# Substitutions in a nanobody against a host cell attachment-required protein

The target is a host cell attachment-required protein from unclassified Gammaproteobacteria, possibly a single domain of it.

Target sequence: MSIWVLVADASRVRLFKALKRNGPLEELRDWTHPESRLHESDLVTDGGGSNSGPGGRHGVAADPVHKPAEAERFAHELVQDLEKARSEGAFSRIYLVASPKVLGLLRKQASTELFDRVSGEIAKDLTTHSAEEIRKQLPPHL

Starting nanobody, numbered sequentially along the chain: QVQLQESGGGLVQPGGSLRLSCAASGTSSSIIIMGWYRQAPGKERELVASILGNRFIYYAESVEGRFTISRDNVKNTLYLQMNSLKPEDTAMYYCRDEIRESWGQGTQVTVSS

In silico complex, binder last:
């Protein structure tokens, strides 16, 4: 039985594993999403030039596709990766830890099969916390 | 059984570039978590870069900004683009399936003048 604890914000994914239901978390890896590391201004400051006017590049950068689409794209890609991990048997149970906004996006995109594996959720952004601090927020029995 | 085969290593001068490939076989699906590791003589294997899916990426501090990990799911192949190579990057490079804990046989990268 593999128990995962996934801790995320809109740009970073931290993955933990629990070997025992009452035991500590072991951090496997953390990752970042490359588009989240590219600030909106970085995209509009490339040498392309013609979009730099009031309605041009800044308007494109303020386009809902760029800002709310980043969070939705993040959630979509993360859910796709979790669905694949589920189908390959990487975990039997998963806990999701993220802000209410990120959790909402993940729930909207998760299949029934993935949702059935979610054993708990914590609606807090704990991405900067230690494994021990995160463990204290989770049920004593995972 | 998943089999991993690295290629693309070689001898290169400092400042040069190499692109490593890791072809996966023995599975019809792409591998969800993969990593590149390296091992210099007399040292322990160390993680260099990792990818979850296609876009969630980790780099070791020593290579960030110089190395780029990527993958091609159609070819079931993981890549490591190595730029601005230094003598300290000399090592045997391995790819790994992080879930199945399977290793490739490695490809040698040697950076020397």
């Amino acid at each position: 039985m593999s128990i995962w604890v996934l801790v995320a914000d809109a740009s970073r994914v931290r993955l933990f594993k629990a070997l025992k239901r009452n035991g500590p978390l072991e951090e496997l890896r953390d990752w970042t999403h490359p588009e989240s590391r590219l600030h909106e201004s970085d995209l509009v400051t490339d040498g392309g030039g013609s979009n730099s006017g009031p309605g041009g590049r800044h308007g494109v950068a303020a386009d809902p596709v760029h800002k709310p689409a980043e969070a939705e794209r993040f959630a979509h890609e993360l859910v796709q990766d979790l669905e694949k991990a589920r189908s390959e048997g990487a975990f039997s149970r998963i806990y999701l830890v993220a802000s209410p906004k990120v959790l909402g996006l993940l729930r909207k995109q998760a299949s029934t099969e993935l949702f059935d594996r979610v054993s708990g959720e914590i609606a807090k952004d704990l991405t900067t916390h230690s494994a021990e601090e995160i463990r204290k927020q989770l049920p004593p029995h995972l | 059984q998943v089999q991993l085969q690295e290629s693309g290593g070689g001898l290169v001068q400092p400042g040069g570039s190499l692109r490593l490939s890791c072809a996966a076989s023995g599975t019809s699906s792409s591998i969800i978590i993969m990593g590149w590791y390296r091992q210099a003589p007399g040292k322990e294997r160390e993680l260099v870069a990792s990818i979850l899916g296609n876009r969630f990426i980790y780099y070791a501090e020593s290579v960030e900004g110089r190395f780029t990990i990527s993958r091609d799911n159609v070819k079931n192949t993981l890549y490591l683009q190595m730029n601005s190579l230094k003598p300290e990057d000399t090592a045997m490079y391995y790819c790994r399936d992080e879930i199945r804990e399977s290793w490739g046989q490695g490809t040698q990268v040697t950076v020397s003048s």

All structures and binding changes here come from a computational model's assessment of each variant's interface, and none is measured.

## Mutant 1

The nanobody receives valine in place of Asn54 and glutamate in place of Tyr58. These CDR2 residues only graze the target, Asn54 at Asp81 and Tyr58 at Asp30 and Trp31. Predicted binding is much weaker. Val54 finds no lasting partner, while Glu58 brushes the target's Arg29, Asp30 and Trp31. Repulsion from Asp30 may contribute, but such faint contacts explain little.

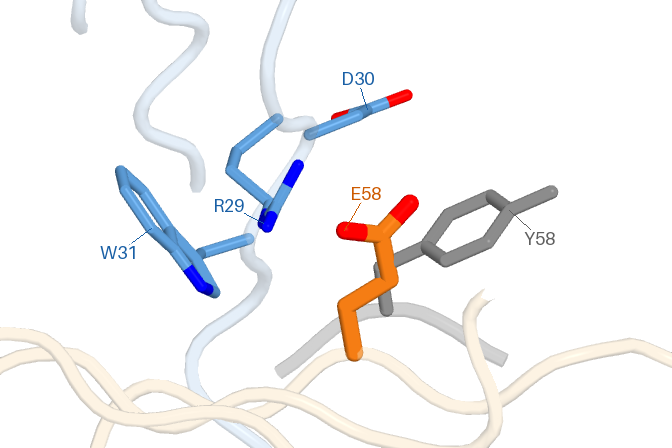
Glutamate in place of Tyr58 near Arg29, Asp30 and Trp31, with the old side chain gray, the new one orange and target residues blue. Throughout, dashed lines are the polar contacts of just the one model drawn; the text counts only contacts that most of the models share.

## Mutant 2

This mutant has glutamine in place of Ile31 and tryptophan in place of Phe56. Ile31, in CDR1, has no regular partner, whereas Phe56, in CDR2, nestles among the target's Val13, Trp31, His33, Phe74, Glu77 and Leu78. The mutant underperforms badly in silico, and the model cannot place it reliably. Tryptophan may be too large for this mostly hydrophobic pocket, though its effect is not isolated.

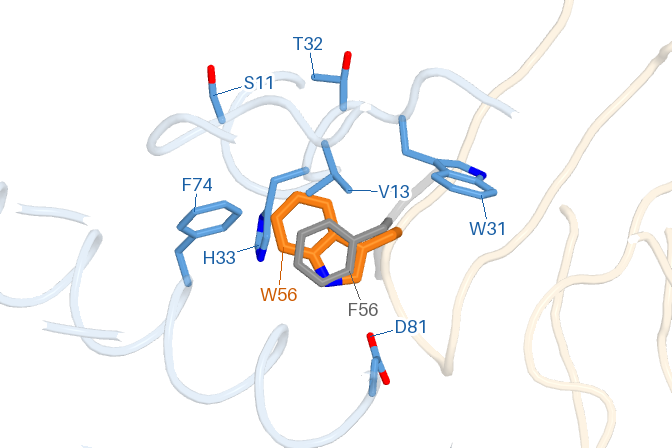
Tryptophan in place of Phe56 near the target's Val13, Trp31, His33 and Phe74.

## Mutant 3

The only substitution is threonine in place of Leu52, a CDR2 residue resting against the target's Trp31 and Asp81. It is predicted to diminish binding sharply, leaving the complex uncertain. Shorter and more polar, threonine probably cannot cover the tryptophan ring as leucine does.

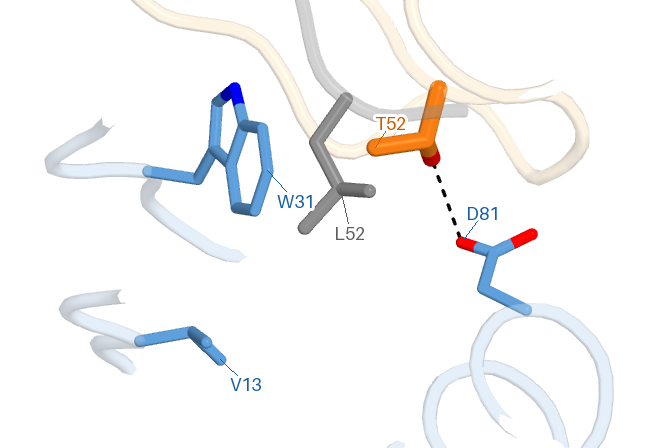
Threonine in place of Leu52 near the target's Val13, Trp31 and Asp81.

## Mutant 4

Here we have proline in place of Ser29 and threonine in place of Ile57. Ser29, in CDR1, hydrogen-bonds to the target's Glu88, and Ile57, in CDR2, shares a backbone hydrogen bond with the target's Thr32. The mutant is expected to be a stronger binder and becomes the parent sequence.

Thr57 keeps the backbone bond. Pro29 has no persistent contact, but the nanobody's Ser30 takes over the bond to Glu88, and its Ile33 now reaches the target's Trp4. Proline may settle CDR1 favorably, although either substitution could be responsible.

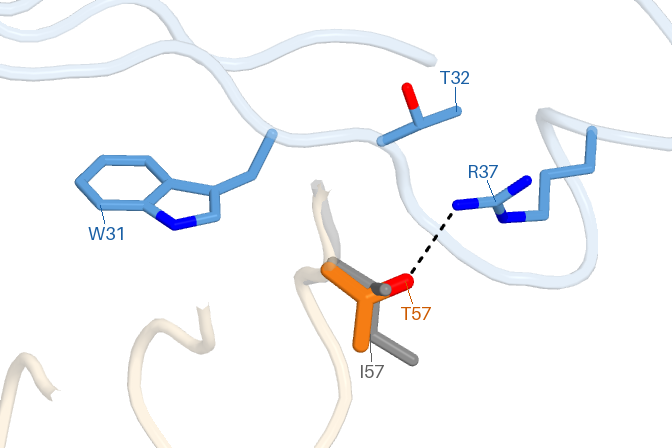
Threonine in place of Ile57 near the target's Trp31, Thr32 and Arg37.

## Mutant 5

This mutant carries phenylalanine in place of Ile33, the CDR1 residue lying against the target's Trp4 and Trp31. Predicted binding is far weaker, and no dependable arrangement emerges. Both side chains are hydrophobic, so the likely problem is fitting a large, flat ring beside the two tryptophans.

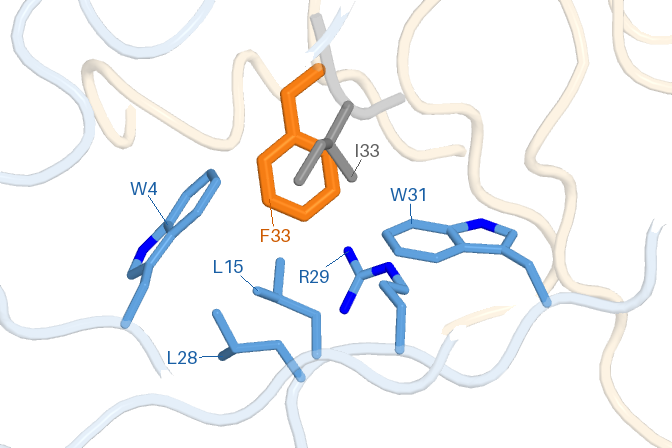
Phenylalanine in place of Ile33 near the target's Trp4, Leu15 and Trp31.

## Mutant 6

The substitutions are serine in place of Ile32 and leucine in place of Phe56. Ile32, in CDR1, leans on the target's helix at Asp81, Lys84 and Ala85, while Phe56 fills its pocket. The mutant is expected to be a much weaker binder, with no clear docking position. Both substitutions shrink a hydrophobic contact, so either could loosen the interface.

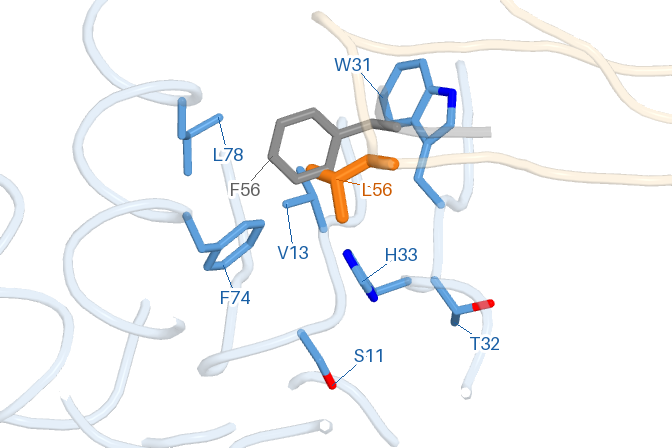
Leucine in place of Phe56 near the target's Val13, Trp31, Phe74 and Leu78.

## Mutant 7

Next come leucine in place of Ser50 and arginine in place of Ile99. Ser50, in CDR2, touches the target's Arg29 and hydrogen-bonds to Trp31. Ile99, in CDR3, contacts the target's Trp4 and Ala90. The pair is predicted to diminish binding greatly, and the modelled complex is unreliable. Losing the serine hydroxyl or putting a charge on a nonpolar patch could each account for this.

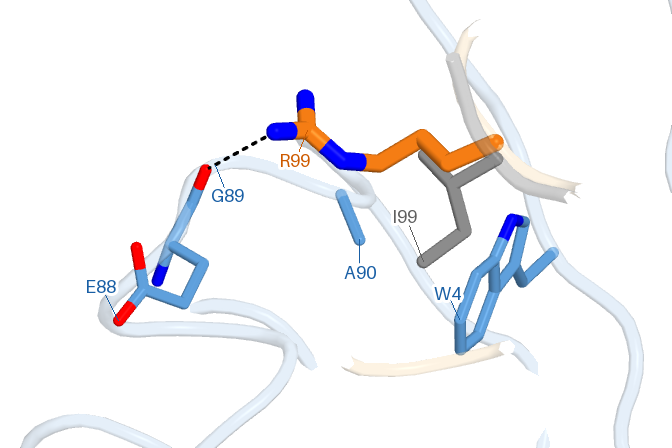
Arginine in place of Ile99 near the target's Trp4, Glu88 and Ala90.

## Mutant 8

This mutant has methionine in place of Ile32, against the target's helix, and tryptophan in place of Glu101, a CDR3 residue that skims the target's Lys17. It underperforms heavily in silico and has no well-defined placement. Flexible methionine may fit the helix less snugly than branched isoleucine, but the added tryptophan could also be at fault.

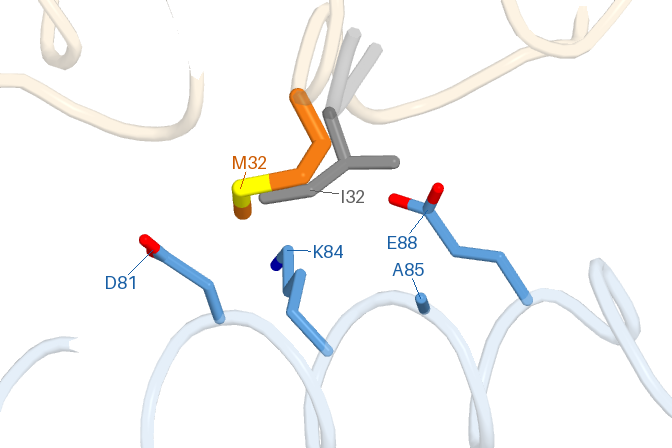
Methionine in place of Ile32 near the target's Asp81, Lys84, Ala85 and Glu88.

## Mutant 9

Two hydroxyls go, with glycine in place of Ser50 and phenylalanine in place of Tyr58. Ser50 bonds to the target's Trp31, while Tyr58 only brushes Asp30, Trp31 and Arg37. Predicted binding is much weaker, and the binding geometry is unresolved. As in mutant 7, losing the Ser50 hydrogen bond is a plausible cause, though neither mutant isolates it.

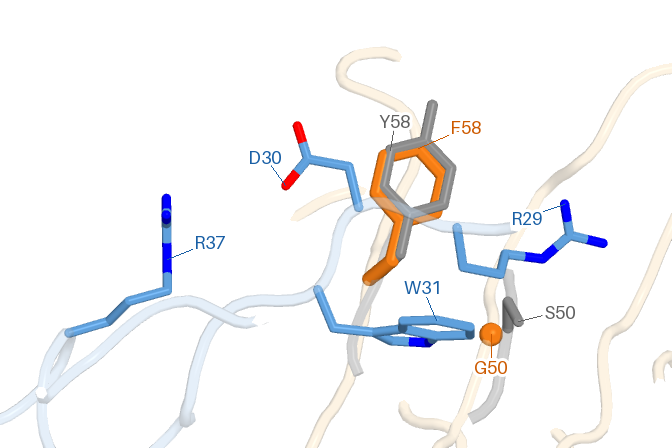
Phenylalanine in place of Tyr58 and glycine in place of Ser50 near the target's Arg29, Asp30, Trp31 and Arg37.

## Mutant 10

CDR1 receives serine in place of Ile31, which now grazes the target's Glu88, and valine in place of Ile32, on the same helix. The mutant outperforms the parent sequence in silico, and both substitutions are carried forward.

Val32 retains Asp81, Lys84 and Ala85 and adds Glu88, including a backbone hydrogen bond. Ser31 remains peripheral, while the nanobody's Ser30 trades its bonds to Lys84 and Glu88 for a backbone bond to Lys84. Smaller side chains may let the loop sit closer, but the credit cannot be divided.

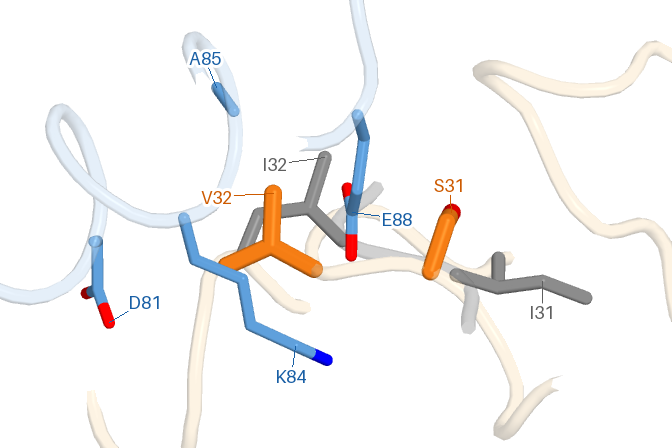
Valine in place of Ile32 and serine in place of Ile31 near the target's Asp81, Lys84, Ala85 and Glu88.

## Mutant 11

The single substitution is glycine in place of Tyr58, which lightly touches the target's Asp30 and Trp31. It is predicted to boost binding and joins the parent sequence.

Gly58 is just as marginal a contact. Elsewhere, the nanobody's Arg55 gains contact with the target's His33, its Arg96 no longer sits close to the similarly charged Arg29, and its Ser30 loses the backbone bond to Lys84. Removing the ring may let the nanobody settle differently. The His33 contact alone is an unlikely explanation, since mutant 1 also has it.

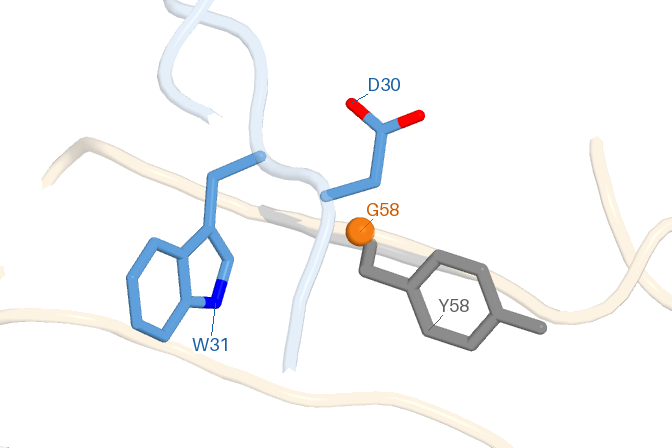
Glycine in place of Tyr58 near the target's Asp30 and Trp31.

## Mutant 12

This mutant has glutamine in place of Phe56, in the pocket, and tyrosine in place of Thr57, whose backbone bonds to the target's Thr32. It is expected to be a far weaker binder.

The nanobody shifts on the target, and its Arg55 no longer lies against His33. Tyr57 keeps the backbone bond and reaches Pro34, but Gln56 touches only Trp31 and His33. The lost pocket contacts make polar glutamine the likelier cause.

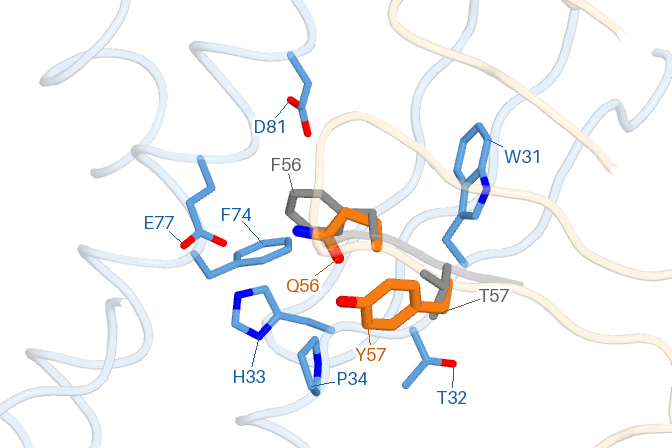
Glutamine in place of Phe56 and tyrosine in place of Thr57 near the target's Trp31, Thr32, His33 and Pro34.

## Mutant 13

Here the nanobody has proline in place of Leu52 and leucine in place of Glu98. Leu52 lies against the target's Trp31 and Asp81, and Glu98, in CDR3, forms a salt bridge with Arg29. Predicted binding is far weaker, with no trustworthy structure for the complex. Proline may distort CDR2, and leucine cannot pair with a charge, so both are suspects.

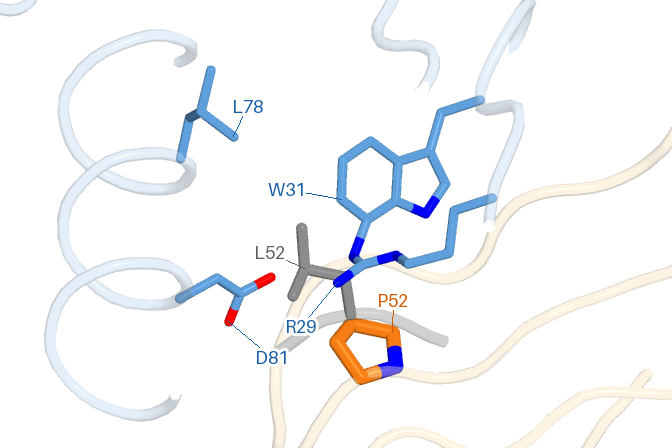
Proline in place of Leu52 near the target's Trp31, Leu78 and Asp81.

## Mutant 14

The substitutions are tyrosine in place of Val32, on the target's helix, and isoleucine in place of Thr57, paired with the target's Thr32. The mutant underperforms severely in silico, and its orientation is uncertain. Because the starting design accommodates Ile57, crowding of the helix by tyrosine seems the more probable reason.

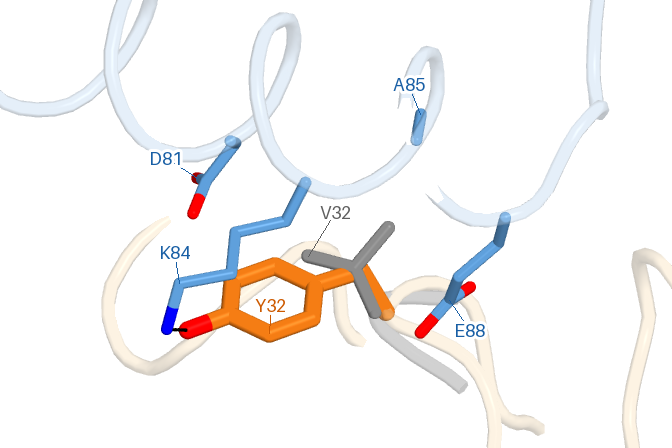
Tyrosine in place of Val32 near the target's Asp81, Lys84, Ala85 and Glu88.

## Mutant 15

This mutant has lysine in place of Glu98, the salt-bridge partner of the target's Arg29. It is expected to be a weaker binder. Lys98 still lies against Arg29, but now two positive charges meet, so the decline probably reflects attraction turning into repulsion.

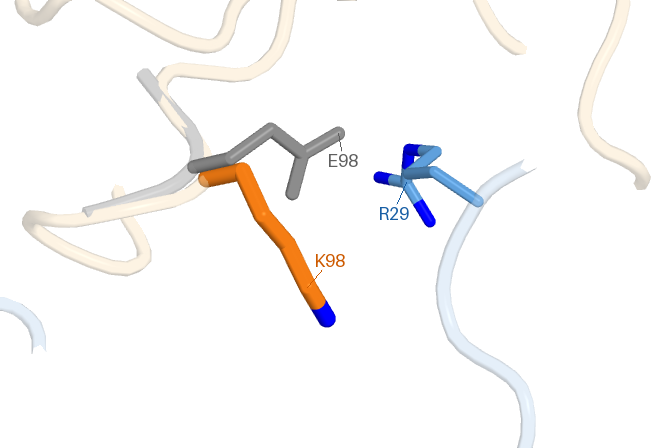
Lysine in place of Glu98 near the target's Arg29.

## Mutant 16

Now we have lysine in place of Ile33, beside the target's Trp4 and Trp31, and alanine in place of Glu98, opposite Arg29. Together they are predicted to diminish binding steeply, and the model finds no convincing placement. Since even charge reversal at position 98 costs less, a charge in Ile33's hydrophobic site probably does much of the harm.

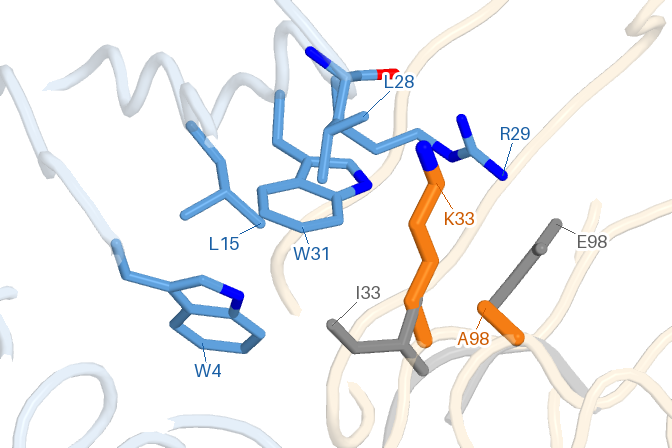
Lysine in place of Ile33 and alanine in place of Glu98, overlaid on the parent's pose near the target's Trp4, Arg29 and Trp31.

## Mutant 17

This mutant carries arginine in place of Val32, on the target's helix, and proline in place of Thr57, backbone-bonded to the target's Thr32. Predicted binding is much weaker, and the complex is poorly defined. Arginine may be too long despite the acidic residues nearby, and proline lacks the amide hydrogen that backbone pairing may need.

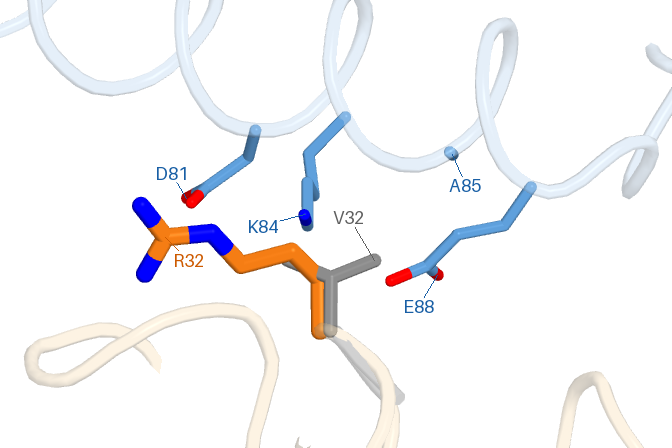
Arginine in place of Val32 near the target's Asp81, Lys84, Ala85 and Glu88.

## What the target wants from a binder

Mutant 11 is the best design overall. It carries Pro29, Ser31, Val32, Thr57 and Gly58, has a confidently modelled interface, and is expected to be a much stronger binder than the starting nanobody.

Final sequence: QVQLQESGGGLVQPGGSLRLSCAASGTSPSSVIMGWYRQAPGKERELVASILGNRFTGYAESVEGRFTISRDNVKNTLYLQMNSLKPEDTAMYYCRDEIRESWGQGTQVTVSS

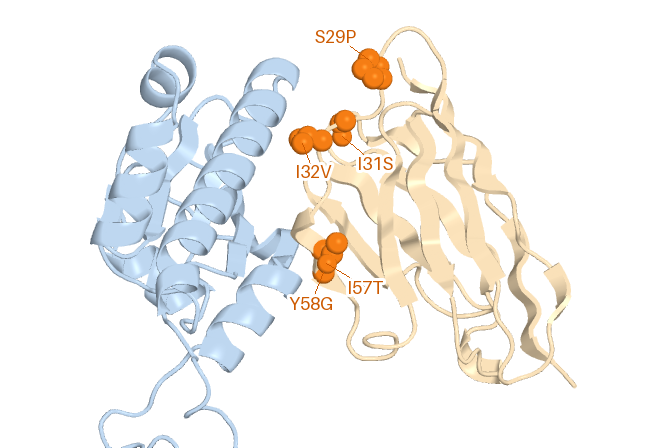
The final complex, with the target pale blue, the nanobody pale orange and side chains that differ from the start as orange spheres.

The predictions favor closely fitted hydrophobic side chains on the nanobody: Phe56 in the pocket lined by the target's Val13, Trp31, Phe74 and Leu78, Leu52 against Trp31, and Ile33 beside Trp4 and Trp31. Small, branched Val32 suits the target's helix from Asp81 to Glu88, and Ile99 meets Ala85, Glu88 and Ala90.

Polar contacts complete the modelled interface. The target's Arg29 takes a salt bridge from the nanobody's Glu98, hydrogen bonds from Ser50 and framework Tyr37, and a contact from framework Leu47. Ser50 also bonds to the target's Trp31, and Thr57 pairs its backbone with Thr32. The nanobody's Arg55, never varied here, engages the target's His33, Glu35 and Glu77.

The predicted gains come from smaller side chains or proline, mostly at the margins, with glycine at position 58 the only isolated case. The predictions argue most directly against threonine at nanobody position 52, an aromatic ring at 33 and a positive charge at 98. With less certainty, because those substitutions come in pairs, they also disfavor replacing Phe56 or Ser50, long or polar side chains at 32, proline at 57, and charges at 33 or 99.